# Fitting a nanobody to a Branchiibius helix-turn-helix protein

The target is an HTH hxlR-type domain-containing protein from Branchiibius, shown here by a sequence that may cover just one domain. Its binding site spans helices, strands and loops.

Target sequence: MLIDDAEHGDLAALAELARVLTFRNLRLLELLRQAEAPALPRDLGLTAGDLNAAEKLRILARVGLVRPVPTKPLRYVIEPGVLPRLGKLVARLGAKQAVAVGSVAGASGPTK

Starting nanobody (VHH) sequence: QVQLVESGGGLAKPGGSLRLSCVATGTDGRVLYRGWYRQAPGKDRELVAEIFSDGITNYADSVKGRFTISRDDAKNAVYLQMSDLKSEDTAVYYCNIYTSYDVDGVQEYDFYWGQGTRVTVSS

Computed backbone of the complex, before any changes:
């Protein structure tokens, strides 16, 4: 999978992931996550206001971020196991930036 | 390890009834979705019935009024009551579940299929 290659330092794989993770594609991923069920591309597209949701989901499946459920009707789920791995990759990049900022974000909250 | 154990399939006559069960074990997380699908030889696996976490159900047109999906959250089970069976209901029936749990502070989602239980409807 593309995320495997990016995790192992493949710069071309990382660049392709960055190109695929557009704002619109990330919105579809988040809506699919929020669906908490196999979801129809049409329903995701209606919620996102995205007429090309079906094509975008095919691209996300090709790169291994979502999995088609090849049933009638066709639906998608988040690729099992992928979100923690993507989160760790992003967290590594964010940790370098957080060190450079040097701020403590742990303000005490009244409701925790 | 998550395991889905389907049961209740078998041979039935037209007009008869069967009750399918699917029990999930080994889940550490919250079950968000439960579905029943079926696949006849040479055809695509198709939705039969599904039940969402909020209790809303959905059915394929071909089974509305004849099949009923239900769940028992305490047993982590989903059921398919099949009535007025027809020869076109002959298929392998699969349950599935969609789950959510935390891995190192990140929400993880998994989608599992059962092994299938055969239903044969013949005169």
């Amino acid at each position: 999978m593309l995320i495997d290659d990016a995790e192992h330092g493949d710069l071309a794989a990382l660049a392709e992931l960055a190109r695929v993770l557009t704002f619109r594609n990330l919105r579809l991923l988040e809506l699919l996550r929020q669906a908490e069920a196999p979801a129809l591309p049409r329903d995701l597209g209606l919620t996102a206001g995205d007429l090309n949701a079906a094509e975008k989901l095919r691209i996300l499946a090709r790169v291994g971020l979502v999995r088609p459920v090849p049933t009638k009707p066709l639906r998608y789920v988040i690729e099992p196991g992928v979100l923690p791995r993507l989160g760790k990759l992003v967290a590594r990049l964010g940790a370098k930036q957080a060190v450079a900022v040097g701020s403590v974000a742990g303000a005490s909250g009244p409701t925790k | 390890q998550v395991q889905l154990v389907e049961s209740g399939g078998g041979l039935a006559k037209p007009g008869g009834s069967l009750r399918l069960s699917c029990v999930a074990t080994g889940t550490d997380g919250r079950v968000l979705y439960r579905g029943w699908y079926r696949q006849a030889p040479g055809k695509d696996r198709e939705l039969v019935a599904e039940i969402f976490s909020d209790g809303i159900t959905n059915y394929a047109d071909s089974v509305k009024g004849r099949f009923t999906i239900s769940r028992d959250d305490a047993k982590n089970a989903v059921y398919l009551q099949m009535s007025d069976l027809k020869s076109e209901d002959t298929a392998v029936y699969y349950c599935n579940i969609y789950t959510s749990y935390d891995v190192d502070g990140v929400q993880e989602y998994d989608f599992y299929w059962g092994q299938g239980t055969r239903v044969t409807v013949s005169s």

Numbering runs sequentially along each chain, without an antibody numbering scheme. All structures and binding effects here are computed, and none is measured.

The site mixes the target's charged Arg33, Glu36 and Arg75 with nonpolar residues such as Ala37, Pro38, Val69, Val77 and Leu83. The binder meets it with its framework and three loops, CDR1, CDR2 and CDR3. Each design is built from and compared with the current lead, initially the starting nanobody.

## The loops facing the target's Arg33, Glu36 and Val77

Design 1. Leucine 32 to arginine with tyrosine 109 to phenylalanine: gain, loss, or wash?

Prediction: A wash, so neither is kept. In CDR1, Leu32 rests against the target's Glu36; arginine adds a salt bridge there and hydrogen bonds to the neighbouring backbone. In CDR3, Phe109 gives up tyrosine's hydrogen bond to target Arg33 but picks up target Ile78. Extra contacts need not improve a design.

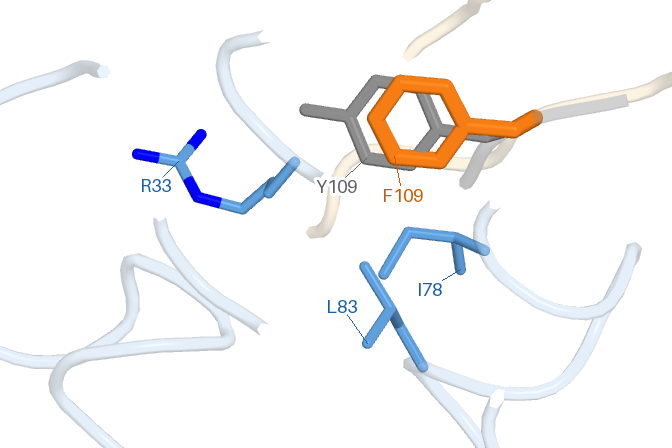
Tyrosine 109 to phenylalanine, with the old side chain gray, the new one orange, and target Arg33, Ile78 and Leu83 blue. Throughout, dashed lines are the polar contacts of just the one model drawn; the text counts only contacts that most of the models share.

Design 2. Is tyrosine 109 to glutamate harmful or helpful to the complex?

Prediction: Very harmful, with no reliable pose. Glutamate might pair with the target's Arg33, but it probably cannot replace a ring lying against both that arginine and the nonpolar Leu83.

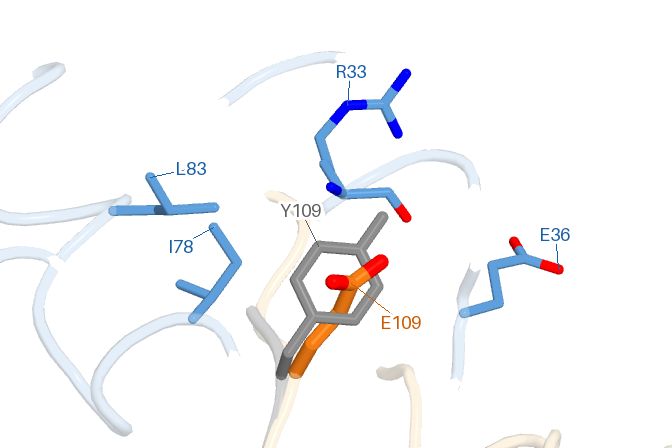
Tyrosine 109 to glutamate, overlaid on the lead's pose near target Arg33 and Leu83.

Design 3. What affinity change is expected from tyrosine 98 to leucine with phenylalanine 111 to tyrosine?

Prediction: A large decrease, and the binder's placement becomes uncertain. The original CDR3 rings cover a patch including target Ala37, Pro38, Val69 and Val77. Either shrinking one side chain or adding a hydroxyl to the other could spoil that fit.

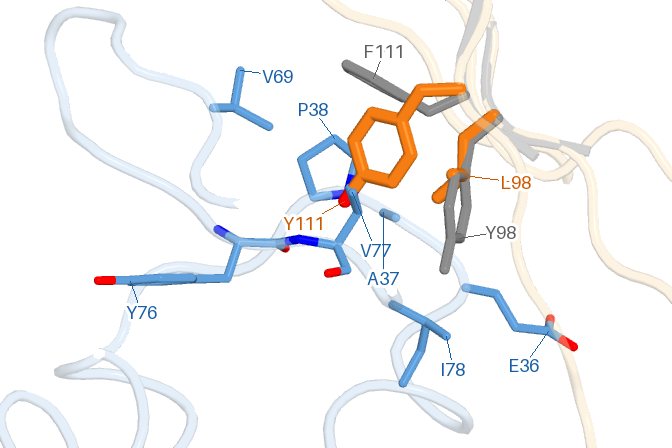
Tyrosine 98 to leucine and phenylalanine 111 to tyrosine, overlaid on the lead's pose near target Pro38 and Val77.

Design 4. Do leucine 32, tyrosine 98 and tyrosine 109, all changed to phenylalanine, raise, lower, or preserve binding?

Prediction: They lower it sharply, leaving no dependable pose. Phe109 is tolerated in design 1, so suspicion falls on the added bulk at 32 or the missing hydroxyl at 98, both beside target Glu36.

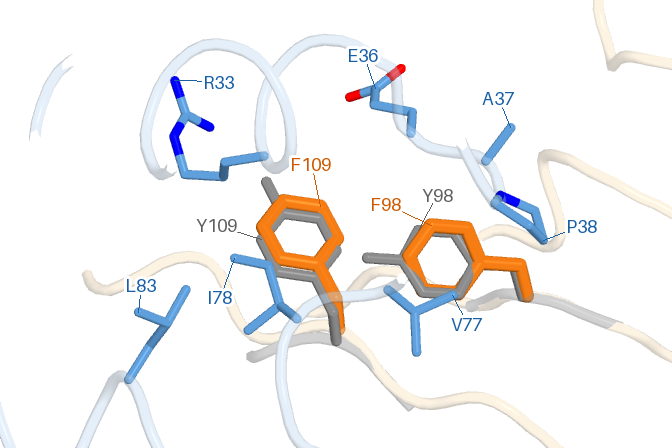
Tyrosines 98 and 109 to phenylalanine, overlaid on the lead's pose near target Arg33, Glu36 and Ile78.

## The salt bridges and their neighbours

Design 5. Leucine 32 to lysine with glutamate 50 to tryptophan would impair recognition. True?

Prediction: True, severely, and no clear pose emerges. CDR2's Glu50 forms a salt bridge with target Arg75, which a bulky, neutral tryptophan cannot maintain. Lysine might suit target Glu36, but its own effect is hidden.

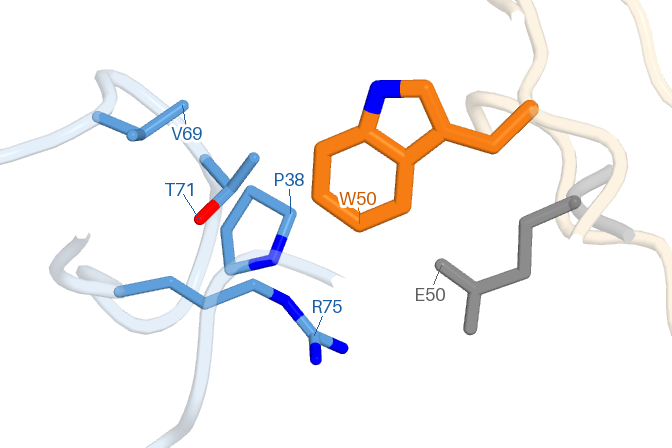
Glutamate 50 to tryptophan, with target Thr71 and Arg75.

Design 6. Which word describes binding after arginine 30 to glycine, tyrosine 33 to glutamate and glutamate 108 to glutamine?

Prediction: Decline, a steep one with no settled pose. The binder gives up Arg30's salt bridge to target Glu36 and Tyr33's ring against target Ala37 and Pro38. Glutamine could still bond to target Gly81's backbone, so it looks the mildest replacement.

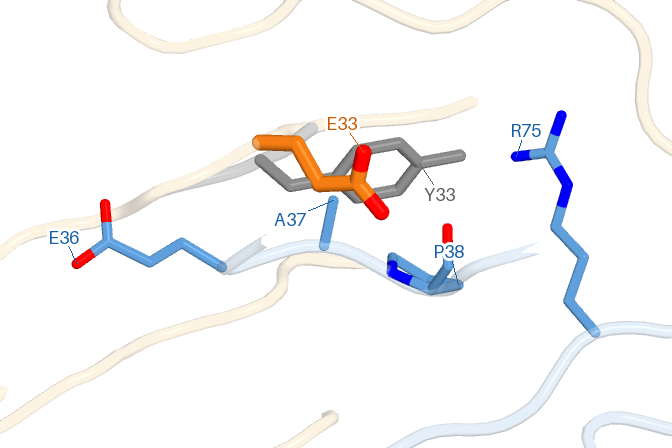
Tyrosine 33 to glutamate, overlaid on the lead's pose near target Glu36, Ala37 and Pro38.

Design 7. Glutamate 50 to arginine with tyrosine 98 to leucine: gain, loss, or wash?

Prediction: A heavy loss, with the pose in doubt. Arg50 would probably repel target Arg75, while Leu98 removes the ring beside target Ala37 and Val77. Either could be responsible.

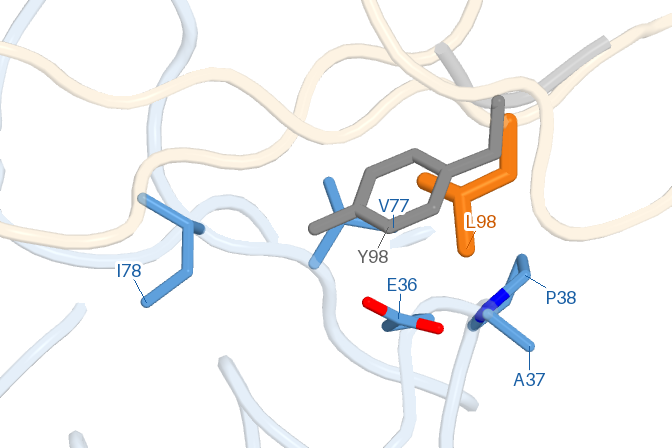
Tyrosine 98 to leucine, overlaid on the lead's pose near target Ala37 and Val77.

Design 8. Does tyrosine 33 to leucine with phenylalanine 111 to serine help or harm the complex?

Prediction: It harms it greatly, and the binder finds no convincing position. Both original rings touch target Pro38. Small, polar serine also seems a poor cover for target Val69 and Val77.

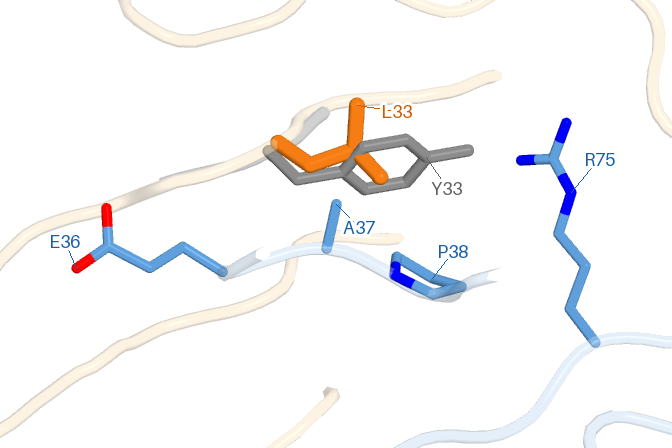
Tyrosine 33 to leucine, overlaid on the lead's pose near target Ala37 and Pro38.

Design 9. How should affinity respond to valine 103 to histidine, glutamate 108 to tryptophan and aspartate 110 to valine?

Prediction: With a large decrease and no trustworthy pose. Of these CDR3 residues, only Glu108 is firmly engaged, bonding to target Gly81's backbone and touching Pro84. Tryptophan may be too large there, though it is not tested alone.

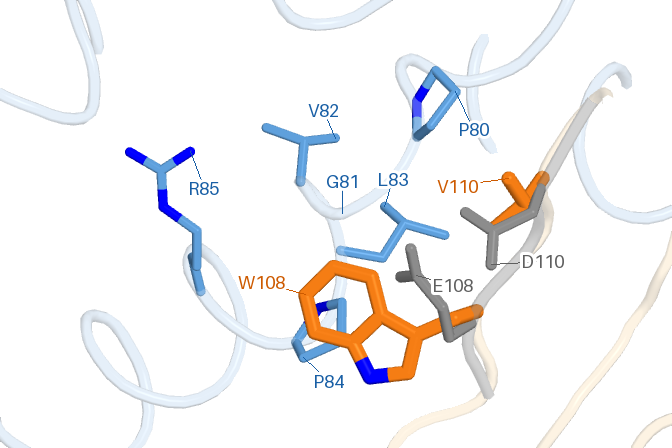
Glutamate 108 to tryptophan and aspartate 110 to valine, overlaid on the lead's pose near target Pro80, Gly81 and Pro84.

## Around the target's Glu36 and Gly81

Design 10. Does leucine 32 to arginine alone raise, lower, or preserve binding?

Prediction: It lowers it. A positive charge beside target Glu36 looks attractive, yet this design has no reliable pose, so contacts cannot explain the result. The starting nanobody remains the current lead.

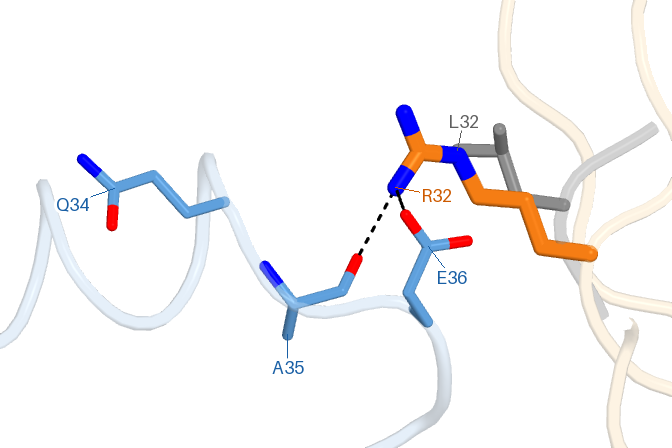
Leucine 32 to arginine, with target Gln34, Ala35 and Glu36.

Design 11. Threonine 57 to leucine, aspartate 104 to glycine and tyrosine 109 to phenylalanine would together impair recognition. True?

Prediction: Not true; recognition improves, and all three enter the current lead. Phe109 nestles among target Arg33, Glu36, Ile78 and Leu83, and its backbone bonds to that of target Gly81. The binder's Gln107 now hydrogen-bonds to Arg33, perhaps standing in for the lost hydroxyl. Positions 57 and 104 make no lasting target contact before or after, but they could contribute indirectly.

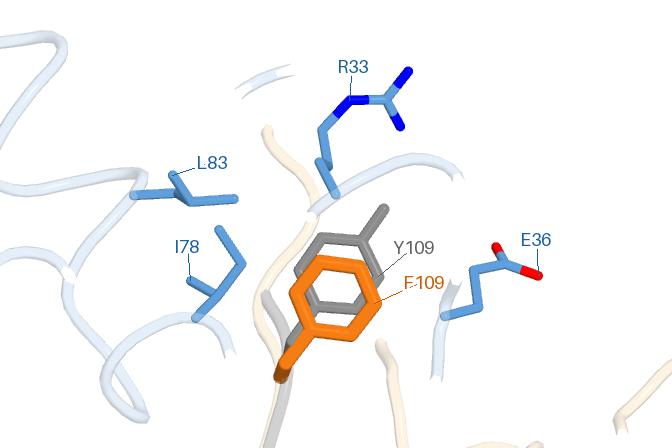
Tyrosine 109 to phenylalanine, with target Arg33, Glu36, Ile78 and Leu83.

Design 12. What does leucine 32 to arginine with glutamine 107 to threonine mean for binding?

Prediction: Decline, by a wide margin. Arg32 gains a salt bridge to target Glu36 and a bond to Ala35's backbone. The shorter Thr107, however, loses the hydrogen bond to target Arg33 and only grazes Leu83.

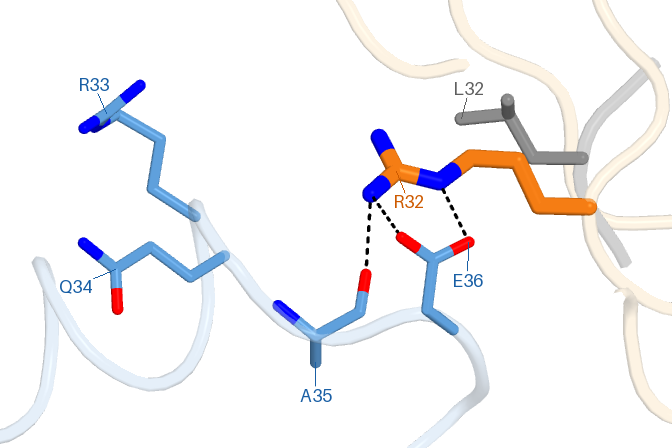
Leucine 32 to arginine, with target Arg33, Ala35 and Glu36.

Design 13. Leucine 32 to arginine alone, now on the current lead: gain, loss, or wash?

Prediction: A loss. Arginine again pairs with target Glu36 and new hydrogen bonds appear, but the binder's Phe109 loses its backbone bond to target Gly81. Design 12 differs only by Thr107 and falls further, which suggests that Gln107 matters.

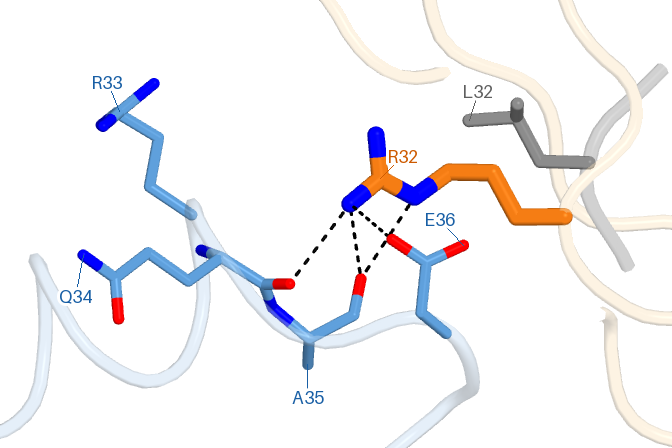
Leucine 32 to arginine, beside target Gln34, Ala35 and Glu36.

Design 14. Is leucine 32 to arginine with arginine 34 to methionine helpful or harmful?

Prediction: Strongly harmful, with no clear placement. The pair moves a positive charge along CDR1. The binder's Arg34 has no regular target partner, so contacts do not explain the size of the drop.

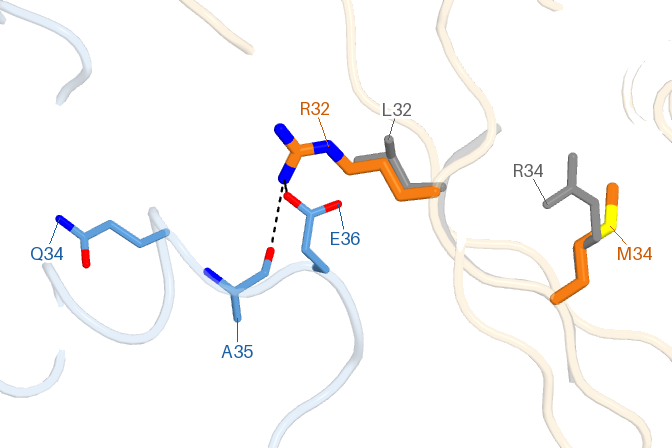
Leucine 32 to arginine and arginine 34 to methionine, with target Gln34, Ala35 and Glu36.

Design 15. What is the expected affinity change for arginine 34 to methionine with glutamate 108 to aspartate?

Prediction: An increase, and both join the current lead. In the previous lead, Glu108 simply rests on target Gly81 and Pro84. Asp108 keeps those contacts and hydrogen-bonds to Gly81's backbone, although the binder's Phe109 loses its own bond there. The shorter acid may fit this turn better, but Met34, still without a steady contact, could share the credit.

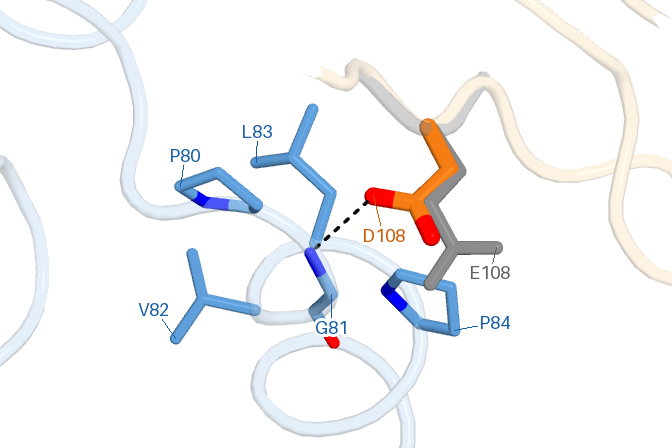
Glutamate 108 to aspartate, with target Gly81 and Pro84.

## The aromatic side chains and their surroundings

Design 16. Do tyrosine 33 to asparagine, phenylalanine 52 to proline and serine 53 to aspartate raise, lower, or preserve binding?

Prediction: They lower it drastically, and the pose is unresolved. Two rings that touch target Ala37 disappear. Proline may also distort CDR2, and Asp53 would bring a like charge near target Glu36.

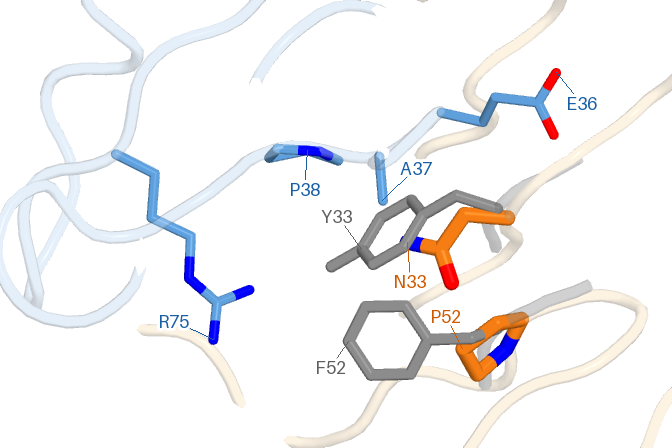
Tyrosine 33 to asparagine and phenylalanine 52 to proline, overlaid on the lead's pose near target Ala37 and Pro38.

Design 17. Phenylalanine 111 to leucine would impair recognition. True?

Prediction: Not true; recognition improves, and Leu111 is carried forward. Phenylalanine touches target Pro38, Val69 and Val77, whereas leucine keeps only Val69. Meanwhile, the binder's Tyr33 gains a hydrogen bond to target Arg75. A smaller side chain that stays nonpolar may let its neighbours settle, a combination that neither the earlier tyrosine nor serine offers.

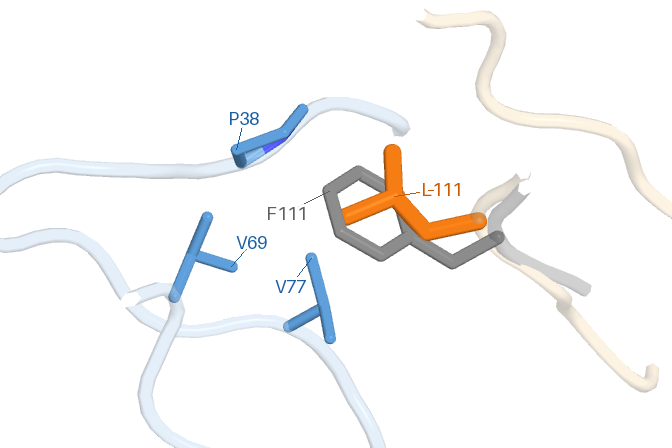
Phenylalanine 111 to leucine, with target Pro38, Val69 and Val77.

Design 18. What verdict sums up binding after phenylalanine 109 to isoleucine with aspartate 110 to glutamate?

Prediction: Decline, and a large one. The binder shifts, and neither new residue keeps hold of the target. Phe109's contacts around target Arg33 and Leu83 vanish, as does Asp110's with Pro80. Branched isoleucine may substitute poorly for a flat ring, though the longer acid could also contribute.

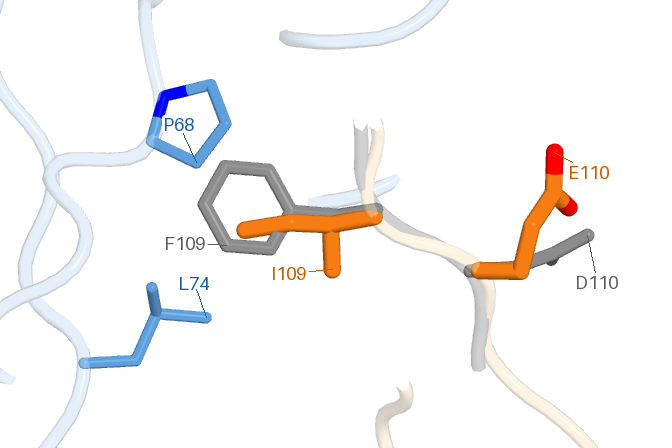
Phenylalanine 109 to isoleucine and aspartate 110 to glutamate, with the old binder overlaid on the new pose near target Pro68 and Leu74.

Design 19. Glutamate 50 to tryptophan, phenylalanine 52 to leucine and aspartate 108 to valine: gain, loss, or wash?

Prediction: A major loss, without a dependable pose. The replacements remove the charge paired with target Arg75, the ring against Ala37 and the acid beside Gly81. Their separate costs are unknown.

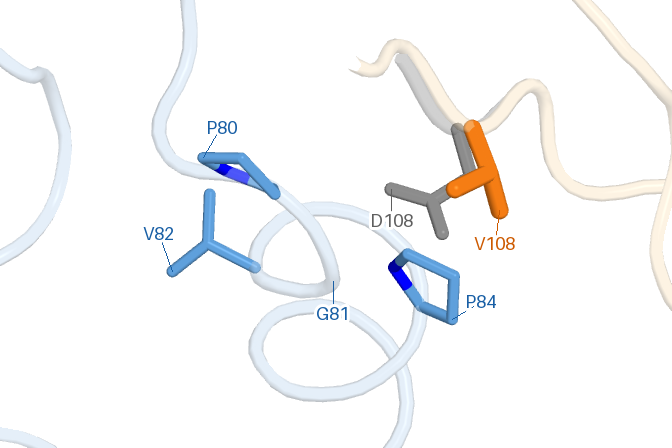
Aspartate 108 to valine, overlaid on the lead's pose near target Gly81 and Pro84.

## The whole interface

Design 17 is the overall best, predicted to bind far better than the start. It carries arginine 34 to methionine, threonine 57 to leucine, aspartate 104 to glycine, glutamate 108 to aspartate, tyrosine 109 to phenylalanine and phenylalanine 111 to leucine.

Final sequence: QVQLVESGGGLAKPGGSLRLSCVATGTDGRVLYMGWYRQAPGKDRELVAEIFSDGILNYADSVKGRFTISRDDAKNAVYLQMSDLKSEDTAVYYCNIYTSYDVGGVQDFDLYWGQGTRVTVSS

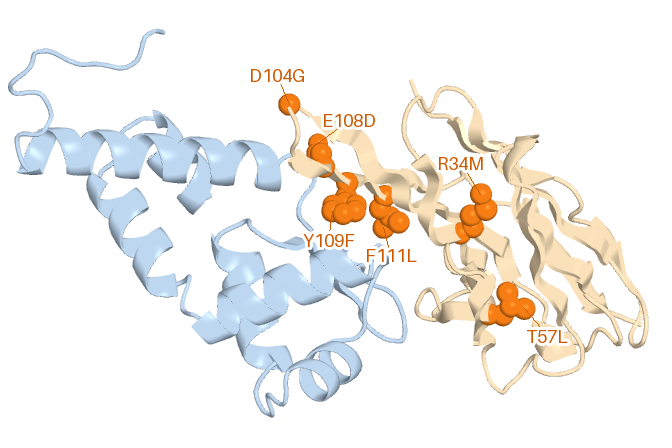
The final complex, with the target pale blue, the binder pale orange and the replaced side chains as orange spheres.

In CDR3, the predictions favor a flat ring at 109 against target Arg33, Ile78 and Leu83, with Gln107 supplying a hydrogen bond to Arg33. They favor a medium-sized nonpolar residue at 111 against target Val69, the only improvement traced to a single replacement. The best design also has a short acid at 108 beside target Gly81, and keeps Tyr98, which covers target Ala37, Pro38 and Val77 and bonds to Ile78's backbone.

Elsewhere, they favor an acid at 50 opposite target Arg75, rings at 33 and 52 around target Ala37, and leucine at 32. Support for positions 33, 50, 52, 98 and 108 comes only from combined replacements. The framework's Tyr37, Arg45, Leu47 and Trp113 hold the target's Thr71 and Lys72 in the model but are never varied.

The predictions argue against losing the ring at 109, shortening Gln107 to threonine, and combinations that remove the acid at 50 or put a hydroxyl at 111. They also discourage arginine at 32, which improves no design even when its salt bridge to target Glu36 forms.